Student: The target is a PIN domain-containing protein from Streptomyces: MIGGYVLDAGAIRQLVQGRPAMVARVVVSVERIQILLVPTTALAAGLVGGDISPRRRGQADDALAAPVFDFHDLDRPTAPAVLELATMAGVDLATAHAAHLALRRPGRPVLTAHPAEPHKVHPGIETVELP

The starting binder is a nanobody: DVQLVESGGGSVQAGGSLRLSCAASGRTGSINHMAWFRQAPGKEREFVVAINLDSGDTSYADSVKGRFTISVDNAKDTVYLQMNSLKPEDTAVYYCAAIFLFSEDDRIYHYWGLGTQVTVSS

This is the structural model for those sequences.
């Protein structure tokens, strides 16, 4: 079985915005039973900012309730490790959280519009680039 | 429910052009996106292009940018794919997809057409 992807904040933002390539990726993942891991820091960062209509936001919220999405909180045991990655690599917290999940799950790439960011954390992190 | 019927496939020599159509019928008023995917023999189905029907925003796979153009006739619920400068690597079955982002059951819905064959000979 093909594994899944870790979503970063940019991927969440593209989903919320209804960007066609990201929407198509979700459809493929549903069809192939590929779980999409969502760091809750990336969820928060992807929802922050931007002019997103209430209708688009409601559509994104409904889509994000789908069982293909597996949410991973930045809980108390995880937070220090993620903070250290963010500090060491000079990346934002959501990027570090996504990288943390990917590093613990070999063969599960980060789905990202900015592959350089997870690679700042570790060059061995596999990425799949969104257009 | 939505039914999708593709047409316009065929055989063409490299450098040629084809125009695919996908007619959607049924409960089409809630479609958020229309897309084209393709599947070459022995390969996984891959993304080609999609359009957000609300905004008109499009996304193309890098391999087809500048050569393929998606367009839509919302009055008839038909999406088109103009394929120019065709290459042998474009040979595949092309599938239309209709995508719904909202769900009363908290699900993303999608529907596939049956596909239309495109063959590009060198």

How does it sit?

Tutor: Every structure and binding verdict here is computed rather than measured. Numbering runs sequentially along each chain, not by an antibody scheme.

The nanobody covers a largely nonpolar target helix. Its CDR1 and CDR2 gather around target Pro20, while framework Phe37 and Phe47 and CDR3 Ile99 and Ile108 lie along target Ala21 to Val28. At the edges, binder Asp57 and Glu44 form salt bridges with target Arg19 and Arg32, respectively.

Student: Binder His33, in CDR1, hydrogen-bonds to the target's Gly18 backbone and touches its Pro20 and Val23. Binder Glu104, in CDR3, has no steady contact. What do H33Y and E104R do?

Tutor: The pair is predicted to be beneficial, and this variant becomes the incumbent, the design that further edits build on. Tyr33 keeps the histidine's contacts, Arg104 finds no lasting partner, and binder Asn52 loses its hydrogen bond to target Gly18. The contacts don't explain the gain, and neither edit can be credited alone.

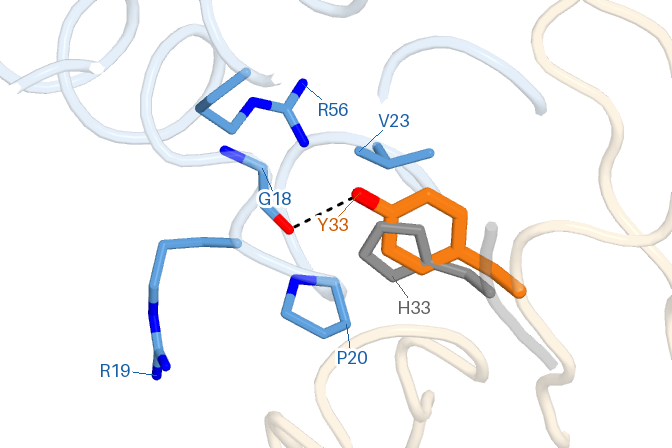
H33Y near target Gly18, Pro20 and Val23, with the old side chain gray, the new one orange and target residues blue. Dashes in these pictures mark polar contacts in a single prediction; some don't hold up in repeat predictions, and the text doesn't count them.

Student: In CDR3, Ile108 rests against target Val26 and Val27. What about I108F?

Tutor: This variant is far less likely to bind, by the model, and is dropped. It has no reliable pose; perhaps the larger ring cannot be accommodated in this version of the binder.

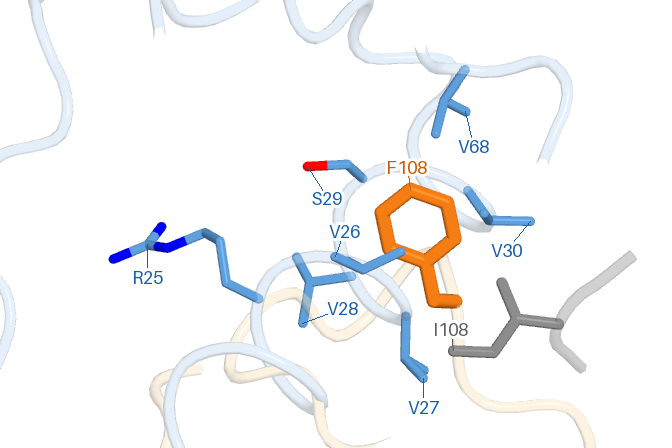
I108F overlaid on the earlier pose, near target Val26, Val27 and Val30.

Student: His110, also in CDR3, touches target Val27 and hydrogen-bonds to target Glu31. How does H110G fare?

Tutor: It is expected to be a stronger binder and becomes the incumbent. Gly110 only grazes those residues, while binder Trp112 gains contact with target Val28. Removing the side chain may let its neighbours settle against the helix.

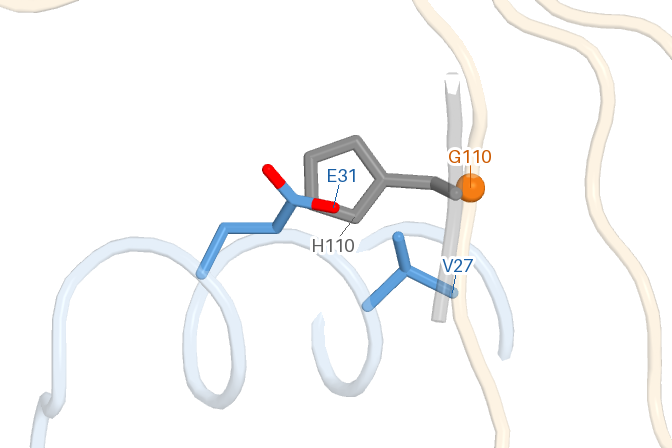
H110G beside target Val27 and Glu31.

Student: Binder Ile99 lies on target Ala24 and Val27. What happens with I99N?

Tutor: It is predicted to be strongly deleterious, so Ile99 stays. No dependable pose emerges. An amide buried on this nonpolar patch would probably give up water without finding hydrogen-bond partners.

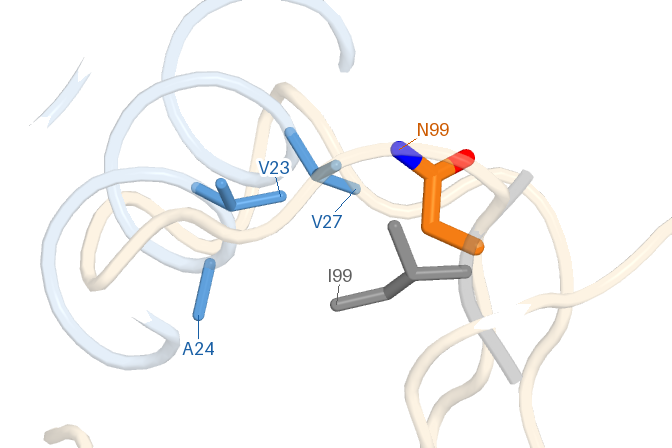
I99N overlaid on the earlier pose, by target Val23, Ala24 and Val27.

Student: Ala50, in CDR2, sits against target Pro20. And A50L?

Tutor: A much weaker binder is expected, and alanine remains. The placement is uncertain, but the space against the proline may fit little more than a methyl group.

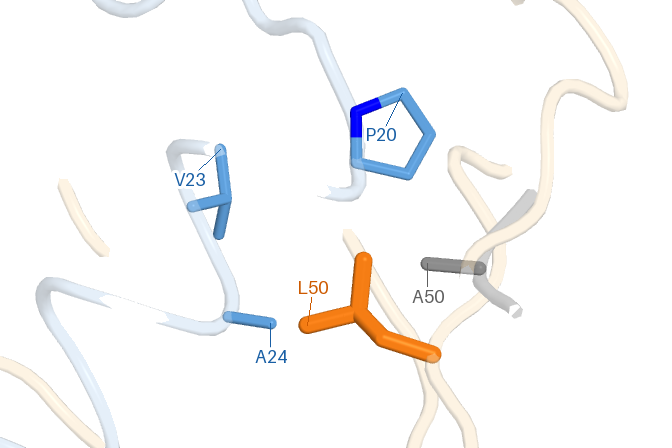
A50L near target Pro20, Val23 and Ala24.

Student: CDR2's Ser59 touches target Pro20 and hydrogen-bonds to the target's Ala21 backbone. Binder Ile108 now meets target Val26, Val27 and Ala63. What of S59Y with I108M?

Tutor: By the model, binding is far less likely, and neither edit is kept. There is no trustworthy pose. Losing serine's hydrogen bond or isoleucine's branched shape could each be responsible.

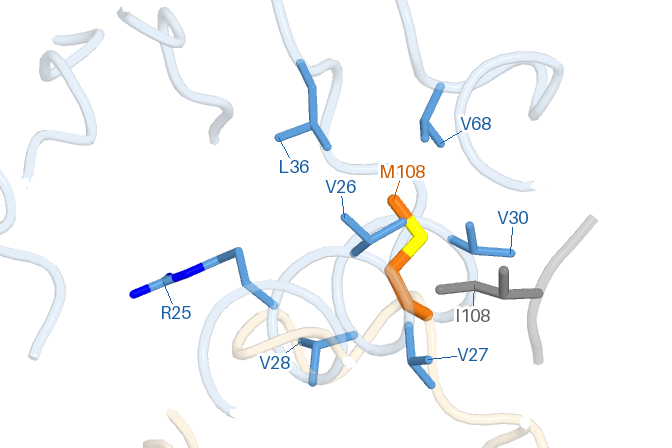
I108M overlaid on the earlier pose, near target Val26, Val27 and Val30.

Student: Binder Tyr33 contacts target Gly18, Pro20 and Val23, and CDR3's Leu101 touches target Gln59. How about Y33W with L101I?

Tutor: Together they are predicted to be highly deleterious, and the incumbent stands. The model cannot place this variant reliably. Tryptophan may be too bulky here, though the changed branching at 101 could also matter.

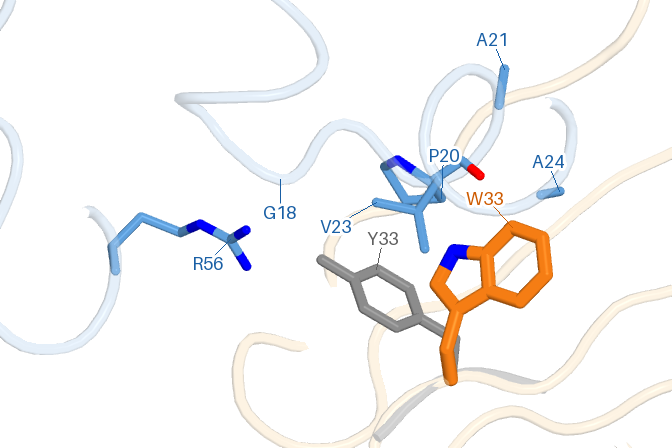
Y33W overlaid on the earlier pose, near target Gly18, Pro20 and Val23.

Student: With Gly110 in place, binder Ile108 touches target Val26, Val27 and Ala63. What does I108F do in this setting?

Tutor: The variant is expected to be a far weaker binder and is set aside. Its pose is again uncertain, so Gly110 apparently isn't enough to accommodate the ring.

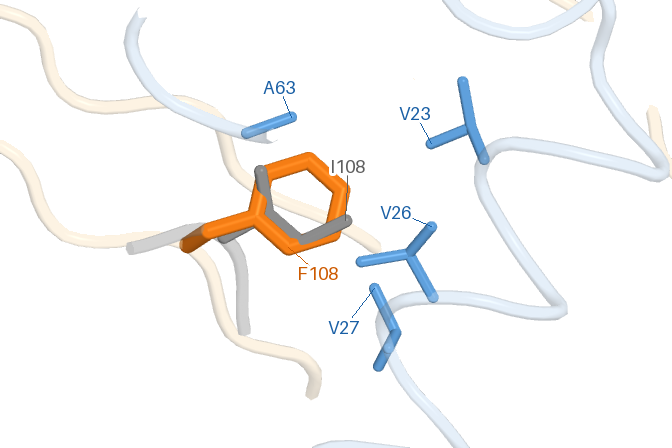
I108F near target Val23, Val26, Val27 and Ala63.

Student: CDR3's Tyr109 only brushes target Val27. What about Y109K?

Tutor: It is more likely to bind, by the model, and Lys109 joins the incumbent. The lysine has no steady target contact, so the contacts leave this gain unexplained.

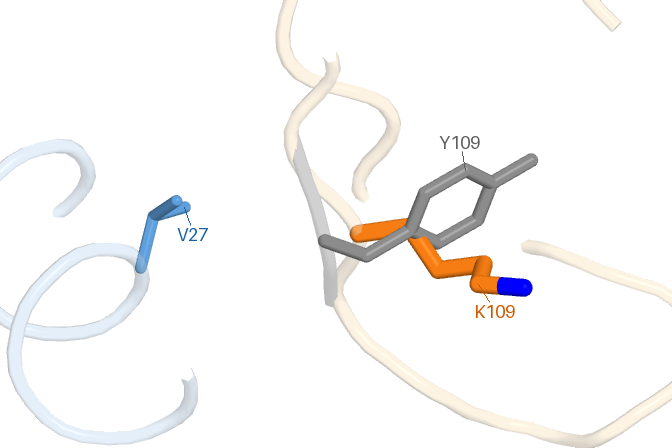
Y109K beside target Val27.

Student: CDR2's Ser55 has no regular target partner, and binder Ile108 lies on target Val26 and Val27. What comes of S55D with I108F?

Tutor: The combination is predicted to be beneficial, and both edits carry forward. Asp55 forms a salt bridge with target Arg56. Phe108 nestles among target Leu15, Val23, Val26, Val27, Ala63, Ala66 and Phe69, and binder Arg107 gains a hydrogen bond to the target's Asp62 backbone.

This hydrophobic pocket suits a ring, yet I108F alone is predicted to be deleterious in both earlier settings. Asp55, Lys109 or both may enable the fit; these variants don't separate the possibilities.

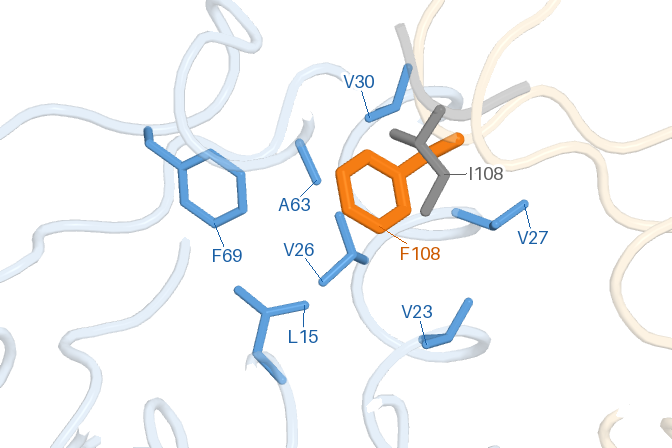
I108F among target Leu15, Val23, Val26, Val27, Ala63 and Phe69.

Student: Ile51, in CDR2, hardly reaches target Pro20. What does I51R change?

Tutor: It is predicted to be neutral and isn't adopted. Arginine just skims the proline too, suggesting this side chain points away from the interface.

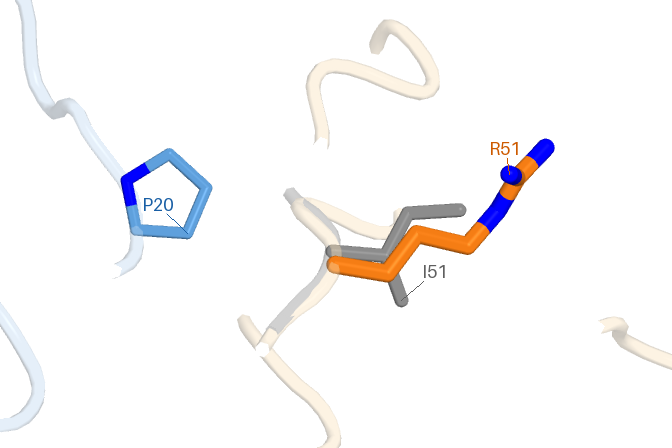
I51R near target Pro20.

Student: And A50W, where the binder's alanine meets target Pro20?

Tutor: Binding is much less likely, by the model, so Ala50 stays. No convincing pose appears, consistent with an indole crowding a tight space.

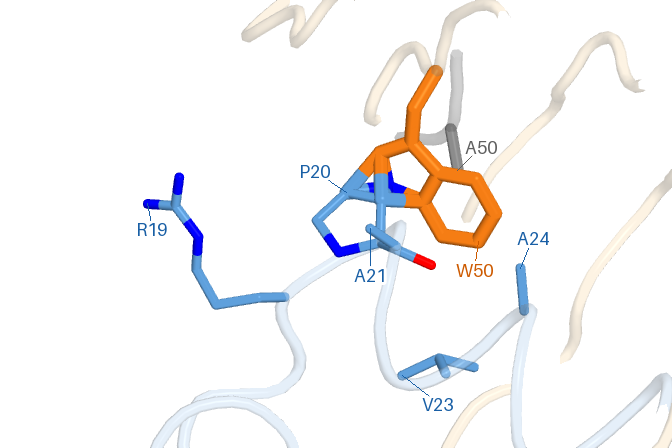
A50W near target Arg19, Pro20 and Ala24.

Student: What about I51L, given that isoleucine's glancing contact with target Pro20?

Tutor: It is about as likely to bind, by the model, and the incumbent is unchanged. Leucine makes the same marginal contact, so the target probably senses little difference.

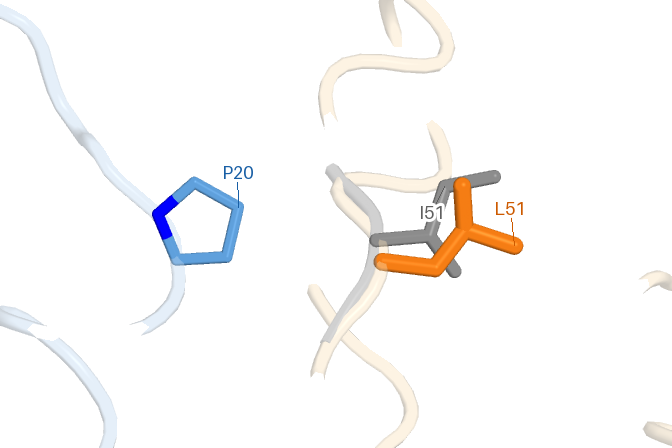
I51L near target Pro20.

Student: Binder Tyr33 still holds target Gly18, Pro20 and Val23. CDR3's Arg107 bonds to the target's Asp62 backbone and lies across its Ala63, Ala65 and Ala66. How do Y33D and R107M fare?

Tutor: This is expected to be a much weaker binder, and both edits are discarded. Asp33 loses the hydrogen bond and scarcely reaches Pro20 and Val23. Met107 retains only Ala66, and binder Phe108 loses target Val23. Both sites shed packing and a hydrogen bond, so either could contribute.

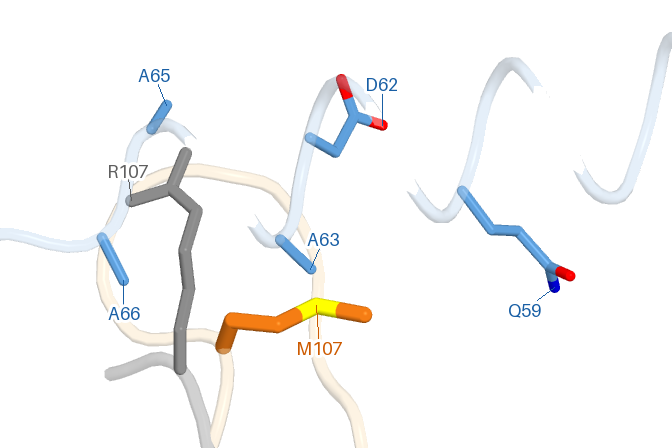
R107M near target Asp62, Ala63, Ala65 and Ala66.

Student: Binder Ala50 touches target Pro20, while CDR3's Phe102 rests on target Gln59, Asp62 and Ala63. What about A50R with F102Y?

Tutor: They are predicted to be severely deleterious and aren't kept. The binder takes a different pose, with Arg50 hydrogen-bonding to the backbone of target Val30 and Glu31, and Tyr102 lacking steady contact. Arginine probably cannot fit against Pro20, though its effect isn't isolated.

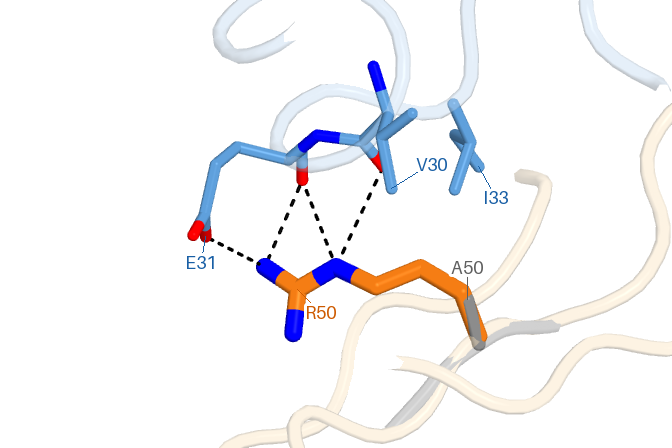
A50R near target Val30, Glu31 and Ile33, with the old binder overlaid on the new pose.

Student: In CDR2, Thr58 hydrogen-bonds through its backbone to target Arg19, and Ala50 abuts target Pro20. What follows from A50Y with T58D?

Tutor: The variant is far less likely to bind, by the model, and the incumbent holds. Its pose is unresolved. Crowding at 50 would match the other substitutions there, leaving the effect of T58D unknown.

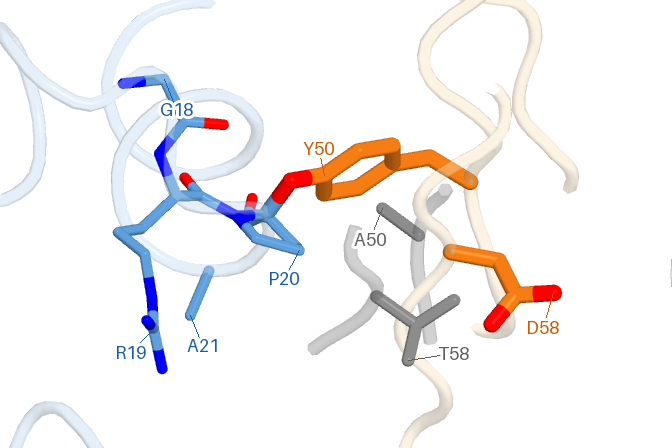
A50Y and T58D near target Gly18, Arg19, Pro20 and Ala21.

Student: Binder Ile99 spans target Ala24 and Val27. What does I99V do?

Tutor: It is expected to be a weaker binder, so isoleucine stays. Val99 keeps Val27 but loses Ala24, and binder Phe102 loses target Asp62 and Ala63. The penalty is milder than with asparagine, suggesting that both nonpolar character and reach matter.

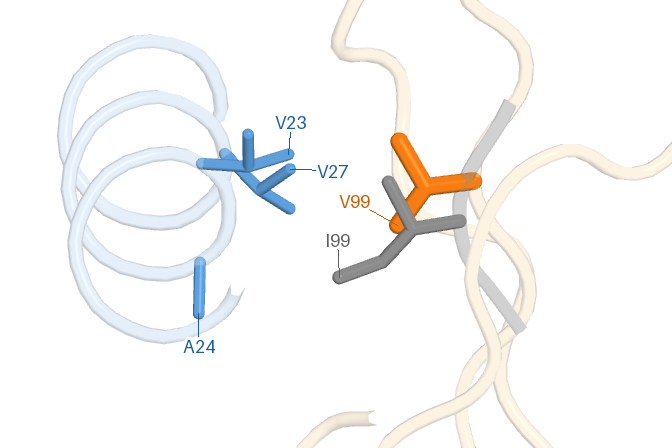
I99V beside target Val23, Ala24 and Val27.

Student: Which design comes out best overall?

Tutor: The one carrying H33Y, S55D, E104R, I108F, Y109K and H110G. It has a confidently predicted interface and is far more likely to bind than the start, by the model.

Its sequence is: DVQLVESGGGSVQAGGSLRLSCAASGRTGSINYMAWFRQAPGKEREFVVAINLDDGDTSYADSVKGRFTISVDNAKDTVYLQMNSLKPEDTAVYYCAAIFLFSRDDRFKGYWGLGTQVTVSS

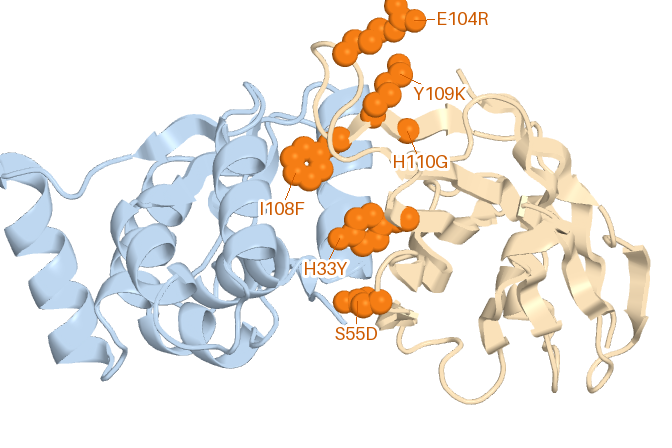
The final complex, with the target pale blue, the binder pale orange and side chains that differ from the start as orange spheres.

Student: What does this target want from a binder?

Tutor: The predictions favor close nonpolar cover of the target helix from Pro20 to Val28. On the binder, that means a small Ala50, a full-length Ile99 and an aromatic, hydrogen-bonding Tyr33, alongside the untested framework Phe37 and Phe47. Binder Phe108 fills the pocket between target helices, but is favored only in the setting that includes Asp55 and Lys109.

Around that core, binder Phe102 and Arg107 cover the region of target Ala63, binder Ser59 bonds to the target backbone, and binder Glu44, Asp55 and Asp57 pair with target arginines. Glycine is preferred to histidine at binder position 110, while 51 tolerates both substitutions tried. The predictions argue against bulk at 50 and a shorter or polar residue at 99, and, less certainly because the edits come in pairs, against tryptophan or aspartate at 33.